# Side-chain changes in an antibody Fv against a GNAT acetyltransferase

The target, a GNAT family acetyltransferase from Bacillales, or possibly one domain of it: MITINQVTDPQEIELLFEAYRAFYDQVPTEAARQFLHDRITQGESVALVMKDSGMPIGFVQLYPVFSSLQCQKAFILNDMYMTAAYRNKGLGEQLLQEVFRFAKAQGACYVTLETMPTNAPAKALYKKVGMVADMMQHYTKTL

The starting antibody Fv: VH: QVQLQESGPGLVAPSQSLSITCTVSGFSLTKYIVNWVRQPPGKGLEWLGMISGKGVTYYNSALKSRLSISKDNSKSQVFLKMNSLHTDDTARYYCARQKRLSFDYWGQGTTLTVSS VL: DIVLTQSPASLSASVGETVTITCRASGNIIFELAWYQQKQGKSPQLLVYSISSLADGVPSRFSGSGSGTQYSLKINSLQPEDFGSYYCQHYYFGRWTFGGGTKLEIK

Folding the sequences together gives this model.
Amino acid sequence: MITINQVTDPQEIELLFEAYRAFYDQVPTEAARQFLHDRITQGESVALVMKDSGMPIGFVQLYPVFSSLQCQKAFILNDMYMTAAYRNKGLGEQLLQEVFRFAKAQGACYVTLETMPTNAPAKALYKKVGMVADMMQHYTKTL
Amino acid sequence: QVQLQESGPGLVAPSQSLSITCTVSGFSLTKYIVNWVRQPPGKGLEWLGMISGKGVTYYNSALKSRLSISKDNSKSQVFLKMNSLHTDDTARYYCARQKRLSFDYWGQGTTLTVSS
Amino acid sequence: DIVLTQSPASLSASVGETVTITCRASGNIIFELAWYQQKQGKSPQLLVYSISSLADGVPSRFSGSGSGTQYSLKINSLQPEDFGSYYCQHYYFGRWTFGGGTKLEIK
Repeated sequence: MITINQVTDPQEIELLFEAYRAFYDQVPTEAARQFLHDRITQGESVALVMKDSGMPIGFVQLYPVFSSLQCQKAFILNDMYMTAAYRNKGLGEQLLQEVFRFAKAQGACYVTLETMPTNAPAKALYKKVGMVADMMQHYTKTL
Repeated sequence: QVQLQESGPGLVAPSQSLSITCTVSGFSLTKYIVNWVRQPPGKGLEWLGMISGKGVTYYNSALKSRLSISKDNSKSQVFLKMNSLHTDDTARYYCARQKRLSFDYWGQGTTLTVSS
Repeated sequence: DIVLTQSPASLSASVGETVTITCRASGNIIFELAWYQQKQGKSPQLLVYSISSLADGVPSRFSGSGSGTQYSLKINSLQPEDFGSYYCQHYYFGRWTFGGGTKLEIK
């Protein structure tokens, strides 16, 4: 009874989004709830929700970007979260495969993400689903 | 290396106020949540409250009218204040660092006795 | 708020035995569940996080499992250093709840 669908109502994933943020040591705030709501309702992100018999158990949030060299859409997979009870059951792989299918159907030429170099389990999953570590350097200026 | 250490008054009379300080090292209070937990003698653990890196607080709902948690990031200190003390507030008080939805480092605890 | 009920409250076992401690929730756990070990006179120490992930340095004879309202900590082949108290813990929207604890004593 596993389903994966695009989120149109942000309420479907509010609990999962908070759990994701809490896993990364953030706390619940109204600003965070409003952030999620605005990104989805204003079309600034695309979220998919995985459900087990109607119960939300995981989600991804994609941010649209563009490739100027390919003249095509692409996506950043910015958020991915699975509830602890559903981990290590192949569902993360299933969710990523659906992300790739969805992105391709939307005309995207790639899906990209960032992960810590020390995150061996995540890197193993990404390699298993056909993602390749690239050579690009990332520079950040805090404003 | 990550360390937390609690310090407090030891003995306090009923109806007075408690102030306990958690001094941390090896991590920044601007990046981690710190929680307070107490343990009455011979009893289990009771969560009291928390303060986030940005200063957001949550409290145990049964105690929130008497609790205040604050911090001084520059001194690496977190403060627990509790008003209107009762004898059943007698406990060992701990601070603990939160990471990935668990408390990975704990202080040694400091004992508070509330007695007339 | 979700209440966590641990059973048994106390348990006697011999070195080398396998024991299971349970933590029952009054409602479904959506967020995470953790387990802590507390030896007498010491601070609690993280044992298991995210239901089944072992904290750094925790021996593989410990395992956590569960879903919904039922969670367990299993200790295979008990060692002398495993005796003490065990607590489960649940997180929900900025608040934490501990179970009542299980005291594991040497037989």

The site comprises target helix residues L15 to F23, the D25 to P28 loop, and a patch around Y81, A84 and R87. The heavy chain mainly faces the loop, the light chain faces the patch, and both meet the helix. Antibody residues are labelled heavy or light and numbered sequentially along each chain; unlabelled residues belong to the target.

All structures and binding effects here are computed, and none has been measured. Each mutant is built from and compared with the baseline, the best design so far.

## 1. Heavy K99E and light F31W

Together, heavy K99E and light F31W are predicted to bind far worse. Heavy K99 grazes D25 in the baseline, and light F31 lies against E18 and A19. The mutant has no reliable placement. Glutamate may repel D25 and tryptophan may crowd the helix, but the effects cannot be separated.

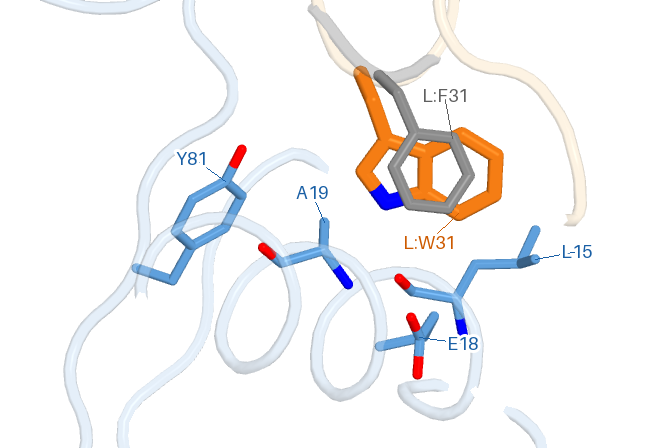
Light F31W is laid onto the baseline pose near L15, E18, A19 and Y81, with the old side chain gray, the new one orange and target residues blue. In every panel, a dashed line is a polar contact in that particular model; the text goes by what most predictions agree on, which may be fewer bonds.

## 2. Light S50K

Light S50K is predicted to diminish binding sharply. The small CDR-L2 serine sits at the edge of F23, A84 and R87. With lysine, the complex cannot be modelled confidently, perhaps because a long, positive side chain fits poorly beside an arginine.

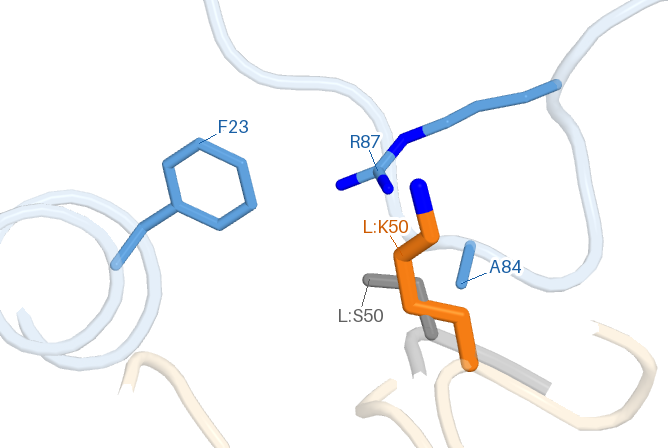
Light S50K is shown with F23, A84 and R87.

## 3. Heavy I33H and R100W

The mutant carrying heavy I33H and R100W is predicted to bind much worse. Heavy I33 rests against D25 and V27, while heavy R100 contacts F23 and hydrogen-bonds to D25 through its backbone. No dependable pose remains, and either new ring could be hard to accommodate.

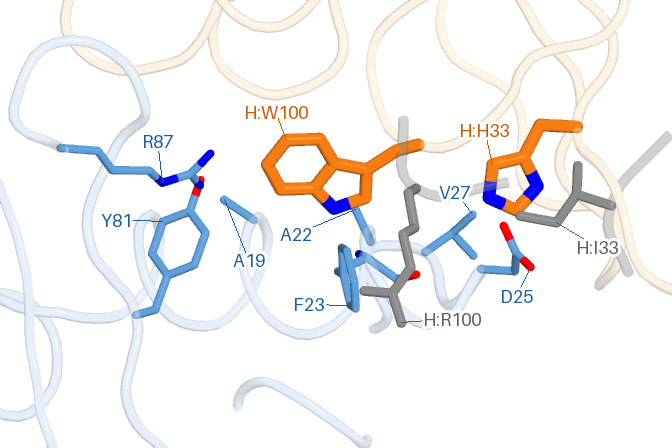
Heavy I33H and R100W appear with target residues including F23, D25 and V27.

## 4. Light Y92F

Light Y92F leaves predicted binding essentially unchanged. The tyrosine only brushes L15, and phenylalanine settles more fully against it. The hydroxyl seems dispensable, but the added contact earns nothing clear, so tyrosine stays.

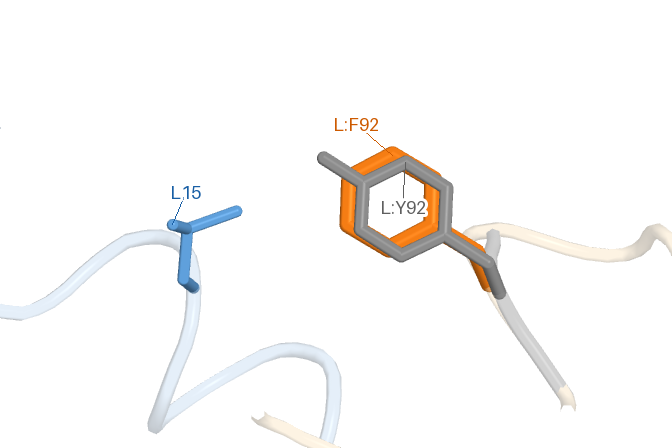
Light Y92F is shown beside L15.

## 5. Heavy Y58S

With heavy Y58S, predicted binding is about the same. The CDR-H2 tyrosine lies against P28 and hydrogen-bonds to its backbone, whereas serine makes no lasting contact. Light E32 gains contact with F23, which may compensate, or the tyrosine may simply contribute little. The baseline stands.

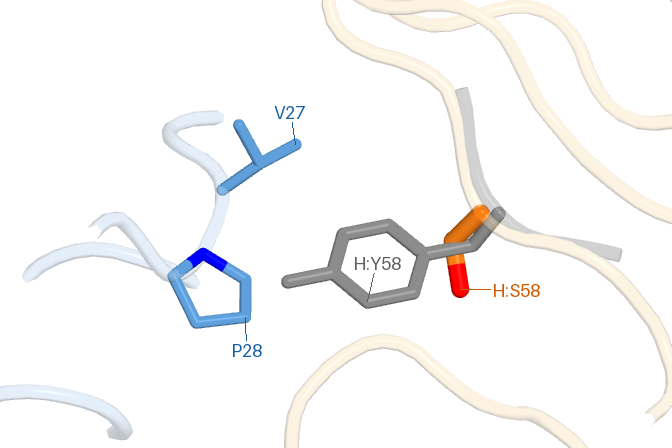
Heavy Y58S is shown with V27 and P28.

## 6. Light E32F

A large loss of binding is predicted for light E32F. This CDR-L1 glutamate forms a hydrogen bond with Y81 and a salt bridge with R87. Phenylalanine can make neither, and the mutant finds no convincing position. The carboxylate probably anchors the light chain.

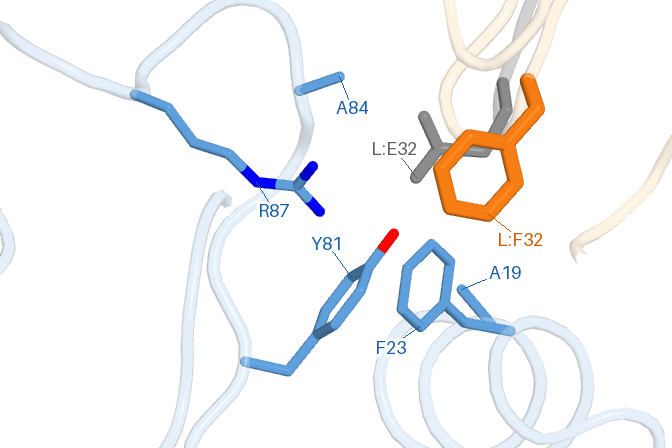
Light E32F appears among A19, F23, Y81, A84 and R87.

## 7. Heavy R100Y and L101R

Heavy R100Y with L101R is predicted to diminish binding greatly. Both original CDR-H3 residues touch F23, and the leucine also covers A22. The mutant's placement is uncertain. Putting a charge against that nonpolar surface is a plausible cost, although the tyrosine may also matter.

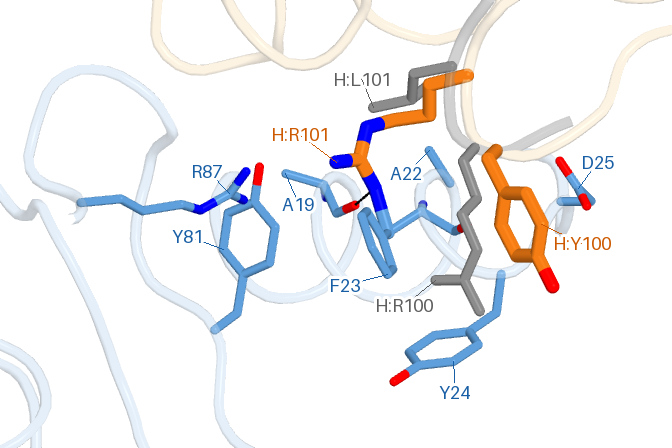
Heavy R100Y and L101R are shown with target residues including A22, F23 and D25.

## 8. Light Y91A

On its own, light Y91A is predicted to bind far worse. The CDR-L3 ring lies over A22, and cutting it to a methyl group leaves no trustworthy pose. A large side chain likely fills the space that the small target alanine leaves open.

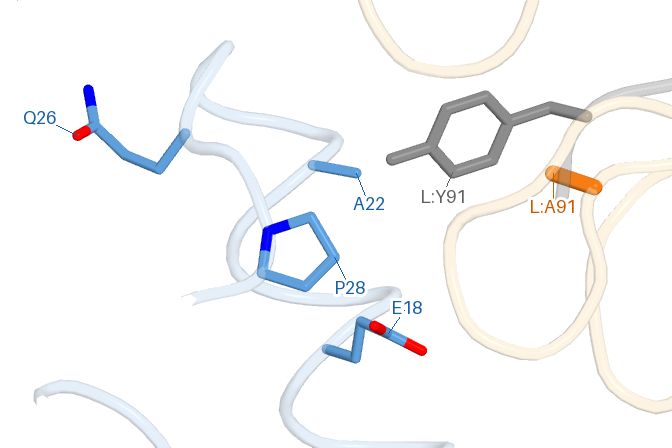
Light Y91A is shown with E18, A22, Q26 and P28.

## 9. Light F31L and I51S

Combining light F31L and I51S is predicted to diminish binding. Leucine keeps A19 but trades E18 for L15, while serine gives up the isoleucine's hold on A84 and A85. Light I30 gains M55, and heavy L101 loses F23. Reduced nonpolar coverage may explain the result, though neither change is isolated.

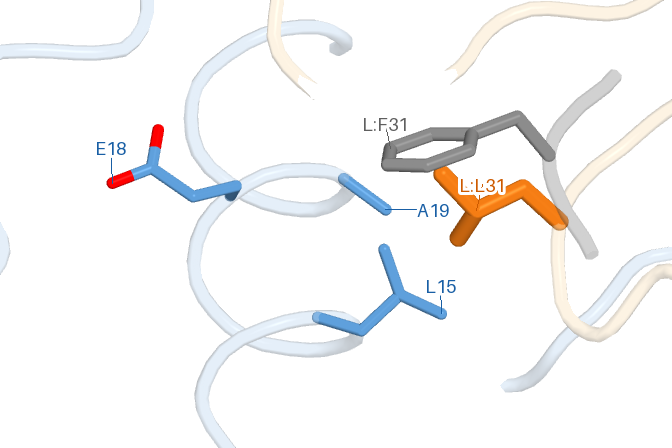
Light F31L appears with L15, E18 and A19.

## 10. Light F31N and Y91F

The light F31N and Y91F mutant is predicted to bind much worse. The original rings cover E18, A19 and A22 on the helix, and no credible complex emerges without them. Asparagine removes nonpolar bulk and phenylalanine removes a hydroxyl; either loss could be responsible.

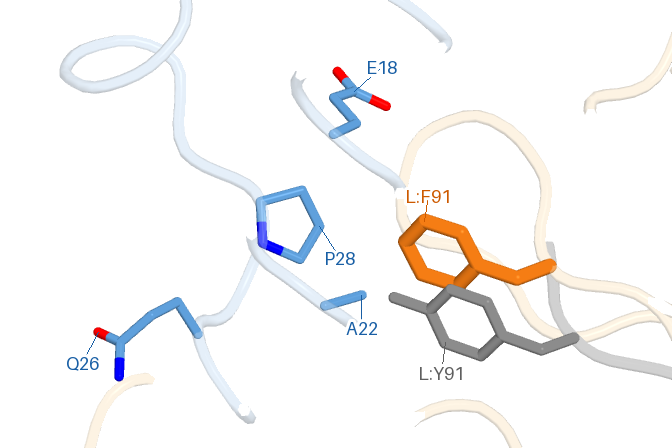
Light Y91F is shown with E18, A22, Q26 and P28.

## 11. Heavy K99H and light I51V

Heavy K99H with light I51V is predicted to boost binding. Histidine hydrogen-bonds to D25, which lysine only grazes, while the backbone of heavy R100 loses its bond to that residue. Valine keeps A84 but lets go of A85. The histidine bond is an attractive explanation, but neither change is tested alone. Both enter the baseline.

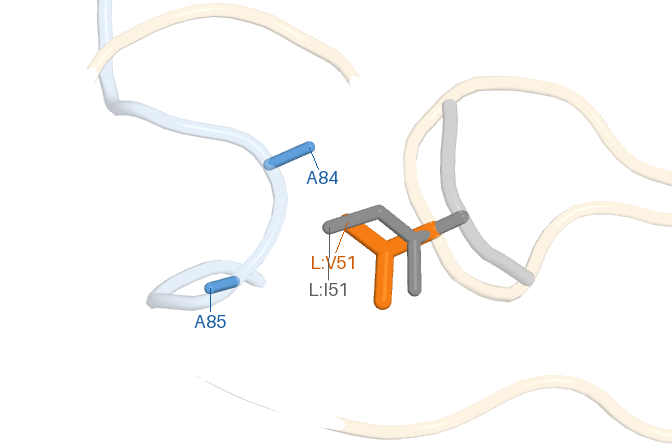
Light I51V is shown with A84 and A85.

## 12. Light F93K

Light F93K is predicted to bind better. Phenylalanine touches L15, E18 and P28. Lysine keeps L15, releases P28 and hydrogen-bonds to E18 through its own backbone. A flexible, positive residue may let CDR-L3 settle beside the acidic E18, although no salt bridge is seen. This change is carried forward too.

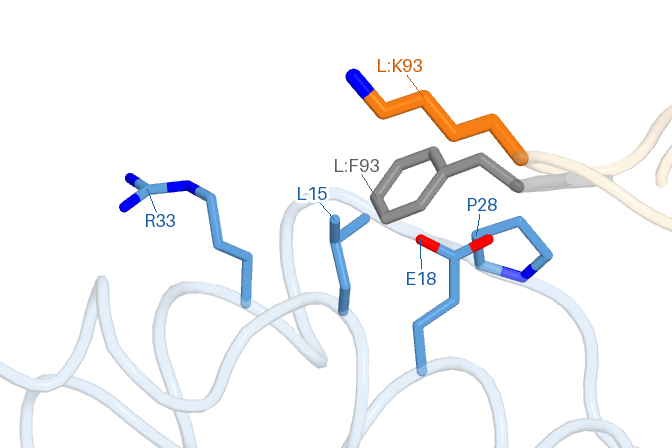
Light F93K appears with L15, E18, P28 and R33.

## 13. Heavy Y32N and light V51Y

Pairing heavy Y32N with light V51Y is predicted to diminish binding severely. Asparagine loses the tyrosine's contact with D25. Light Y51 reaches A85 as well as A84, but its neighbor, light S50, loses the hydrogen bond to R87 that it has in this baseline. Heavy R100 regains its backbone bond to D25. The lost heavy-chain ring, crowding in CDR-L2, or both could account for the drop.

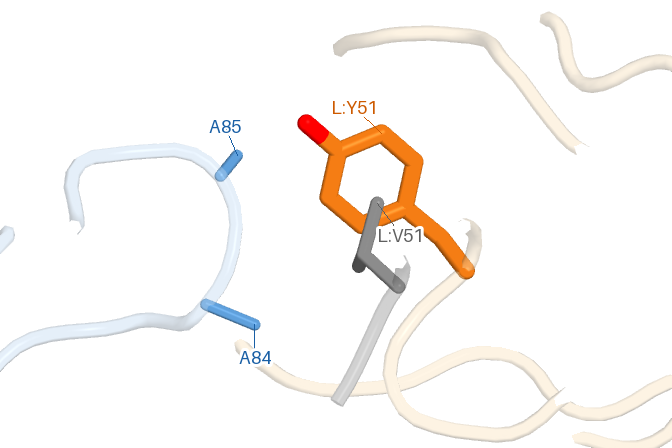
Light V51Y is shown with A84 and A85.

## 14. Heavy I33T

Heavy I33T is predicted to bind worse. Isoleucine spans D25 and V27, whereas the smaller, more polar threonine just reaches V27. The heavy R100 backbone bond to D25 returns without rescuing the mutant. This single change suggests that CDR-H1 needs nonpolar bulk against the loop.

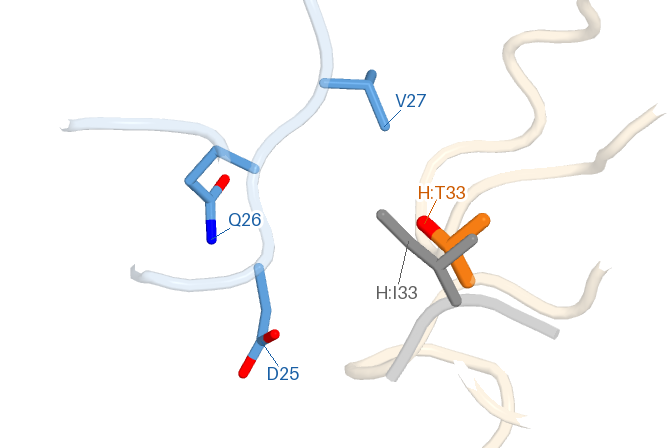
Heavy I33T is shown with D25, Q26 and V27.

## 15. Heavy I33Q and light S50T

Weaker binding is predicted for heavy I33Q with light S50T. Glutamine only skims D25, Q26 and V27, and threonine exchanges the serine's bond to R87 for contact with F23. Light S67 gains A85, but heavy M50 loses V27, heavy Y58 no longer lies against P28, and light E32 loses F23. The interface appears to shift, and either change could be the cause.

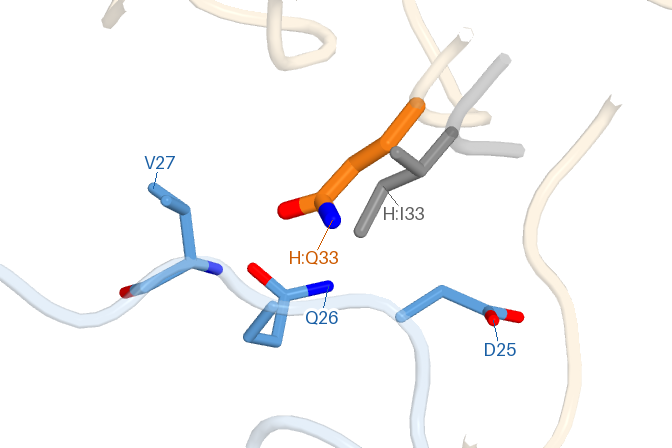
Heavy I33Q appears with D25, Q26 and V27.

## 16. Heavy Y58M and light K93V

The heavy Y58M and light K93V mutant is predicted to bind worse. Methionine loses the hydrogen bond to P28 and retains only a faint contact. Valine touches E18 and P28 but gives up L15 and the backbone bond to E18, while light E32 loses F23. Since serine is tolerated at heavy 58 in an earlier baseline, valine is the likelier cause, though this is unproven.

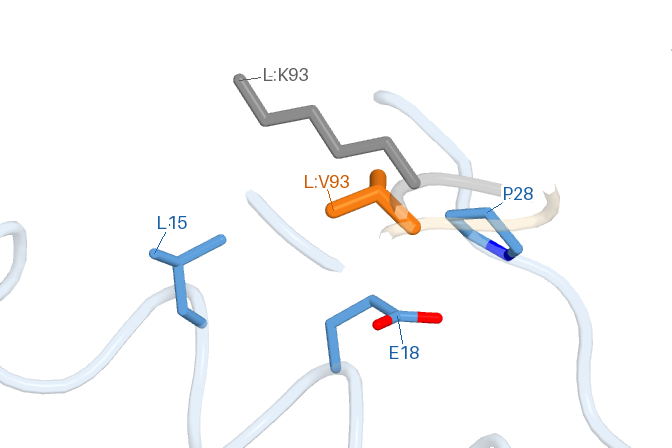
Light K93V is shown with L15, E18 and P28.

## 17. Heavy V56T and light F31G

Heavy V56T together with light F31G is predicted to diminish binding. Threonine preserves the contact with V27. In this baseline, light F31 nestles among L15, L16, A19 and T83 and shares a backbone hydrogen bond with A84; glycine merely grazes T83 and A84. Light N28 gains M55 and light I30 gains L16, apparently too little to compensate. The contacts point to the missing ring, without excluding a cost from threonine.

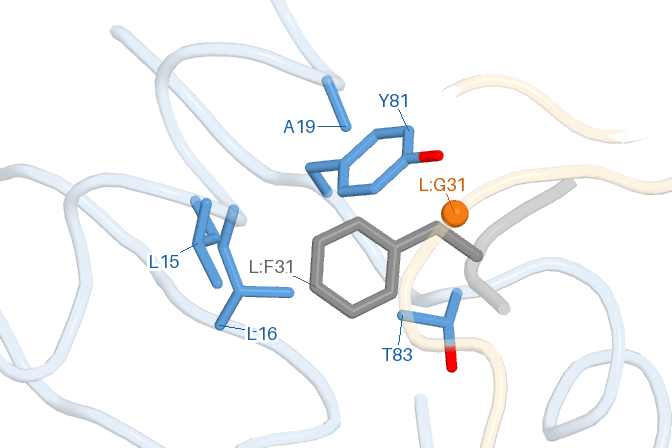
Light F31G appears with L15, L16, A19, Y81 and T83.

## The resulting design

The best design is mutant 12, which carries heavy K99H, light I51V and light F93K. It is predicted to bind far better than the starting Fv, with moderate confidence in the modelled interface.

Its sequence: VH: QVQLQESGPGLVAPSQSLSITCTVSGFSLTKYIVNWVRQPPGKGLEWLGMISGKGVTYYNSALKSRLSISKDNSKSQVFLKMNSLHTDDTARYYCARQHRLSFDYWGQGTTLTVSS VL: DIVLTQSPASLSASVGETVTITCRASGNIIFELAWYQQKQGKSPQLLVYSVSSLADGVPSRFSGSGSGTQYSLKINSLQPEDFGSYYCQHYYKGRWTFGGGTKLEIK

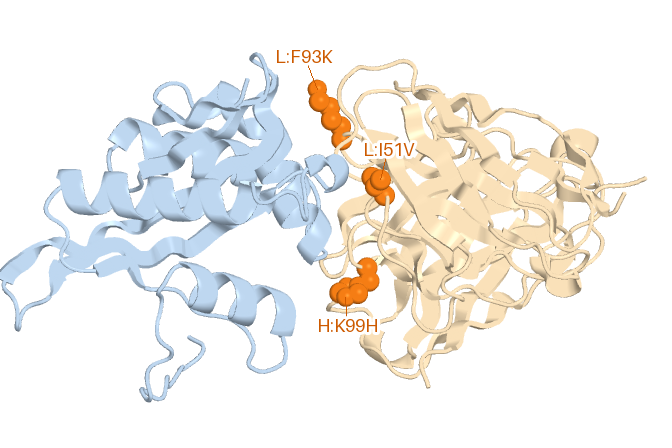
The whole complex is shown with the target pale blue, the antibody pale orange and the changed side chains as orange spheres.

## What this target wants

Along the helix, the predictions favor a large ring at light 91 over A22, where the final tyrosine also hydrogen-bonds to E18, and lysine at light 93. They also support keeping light F31, heavy R100 and heavy L101, though these are only changed in pairs.

At the Y81 and R87 patch, they favor glutamate at light 32, a small serine at light 50 and, less certainly, a modest nonpolar residue at light 51. At the loop, they favor isoleucine at heavy 33 against V27, with heavy Y32 and H99 as plausible partners for D25. Heavy 58 and light 92 show some tolerance.

The predictions argue against placing lysine beside R87, removing the light 32 carboxylate, or shrinking the side chains that cover A22 and V27 from light 91 and heavy 33. An added contact alone is no guarantee of better predicted binding.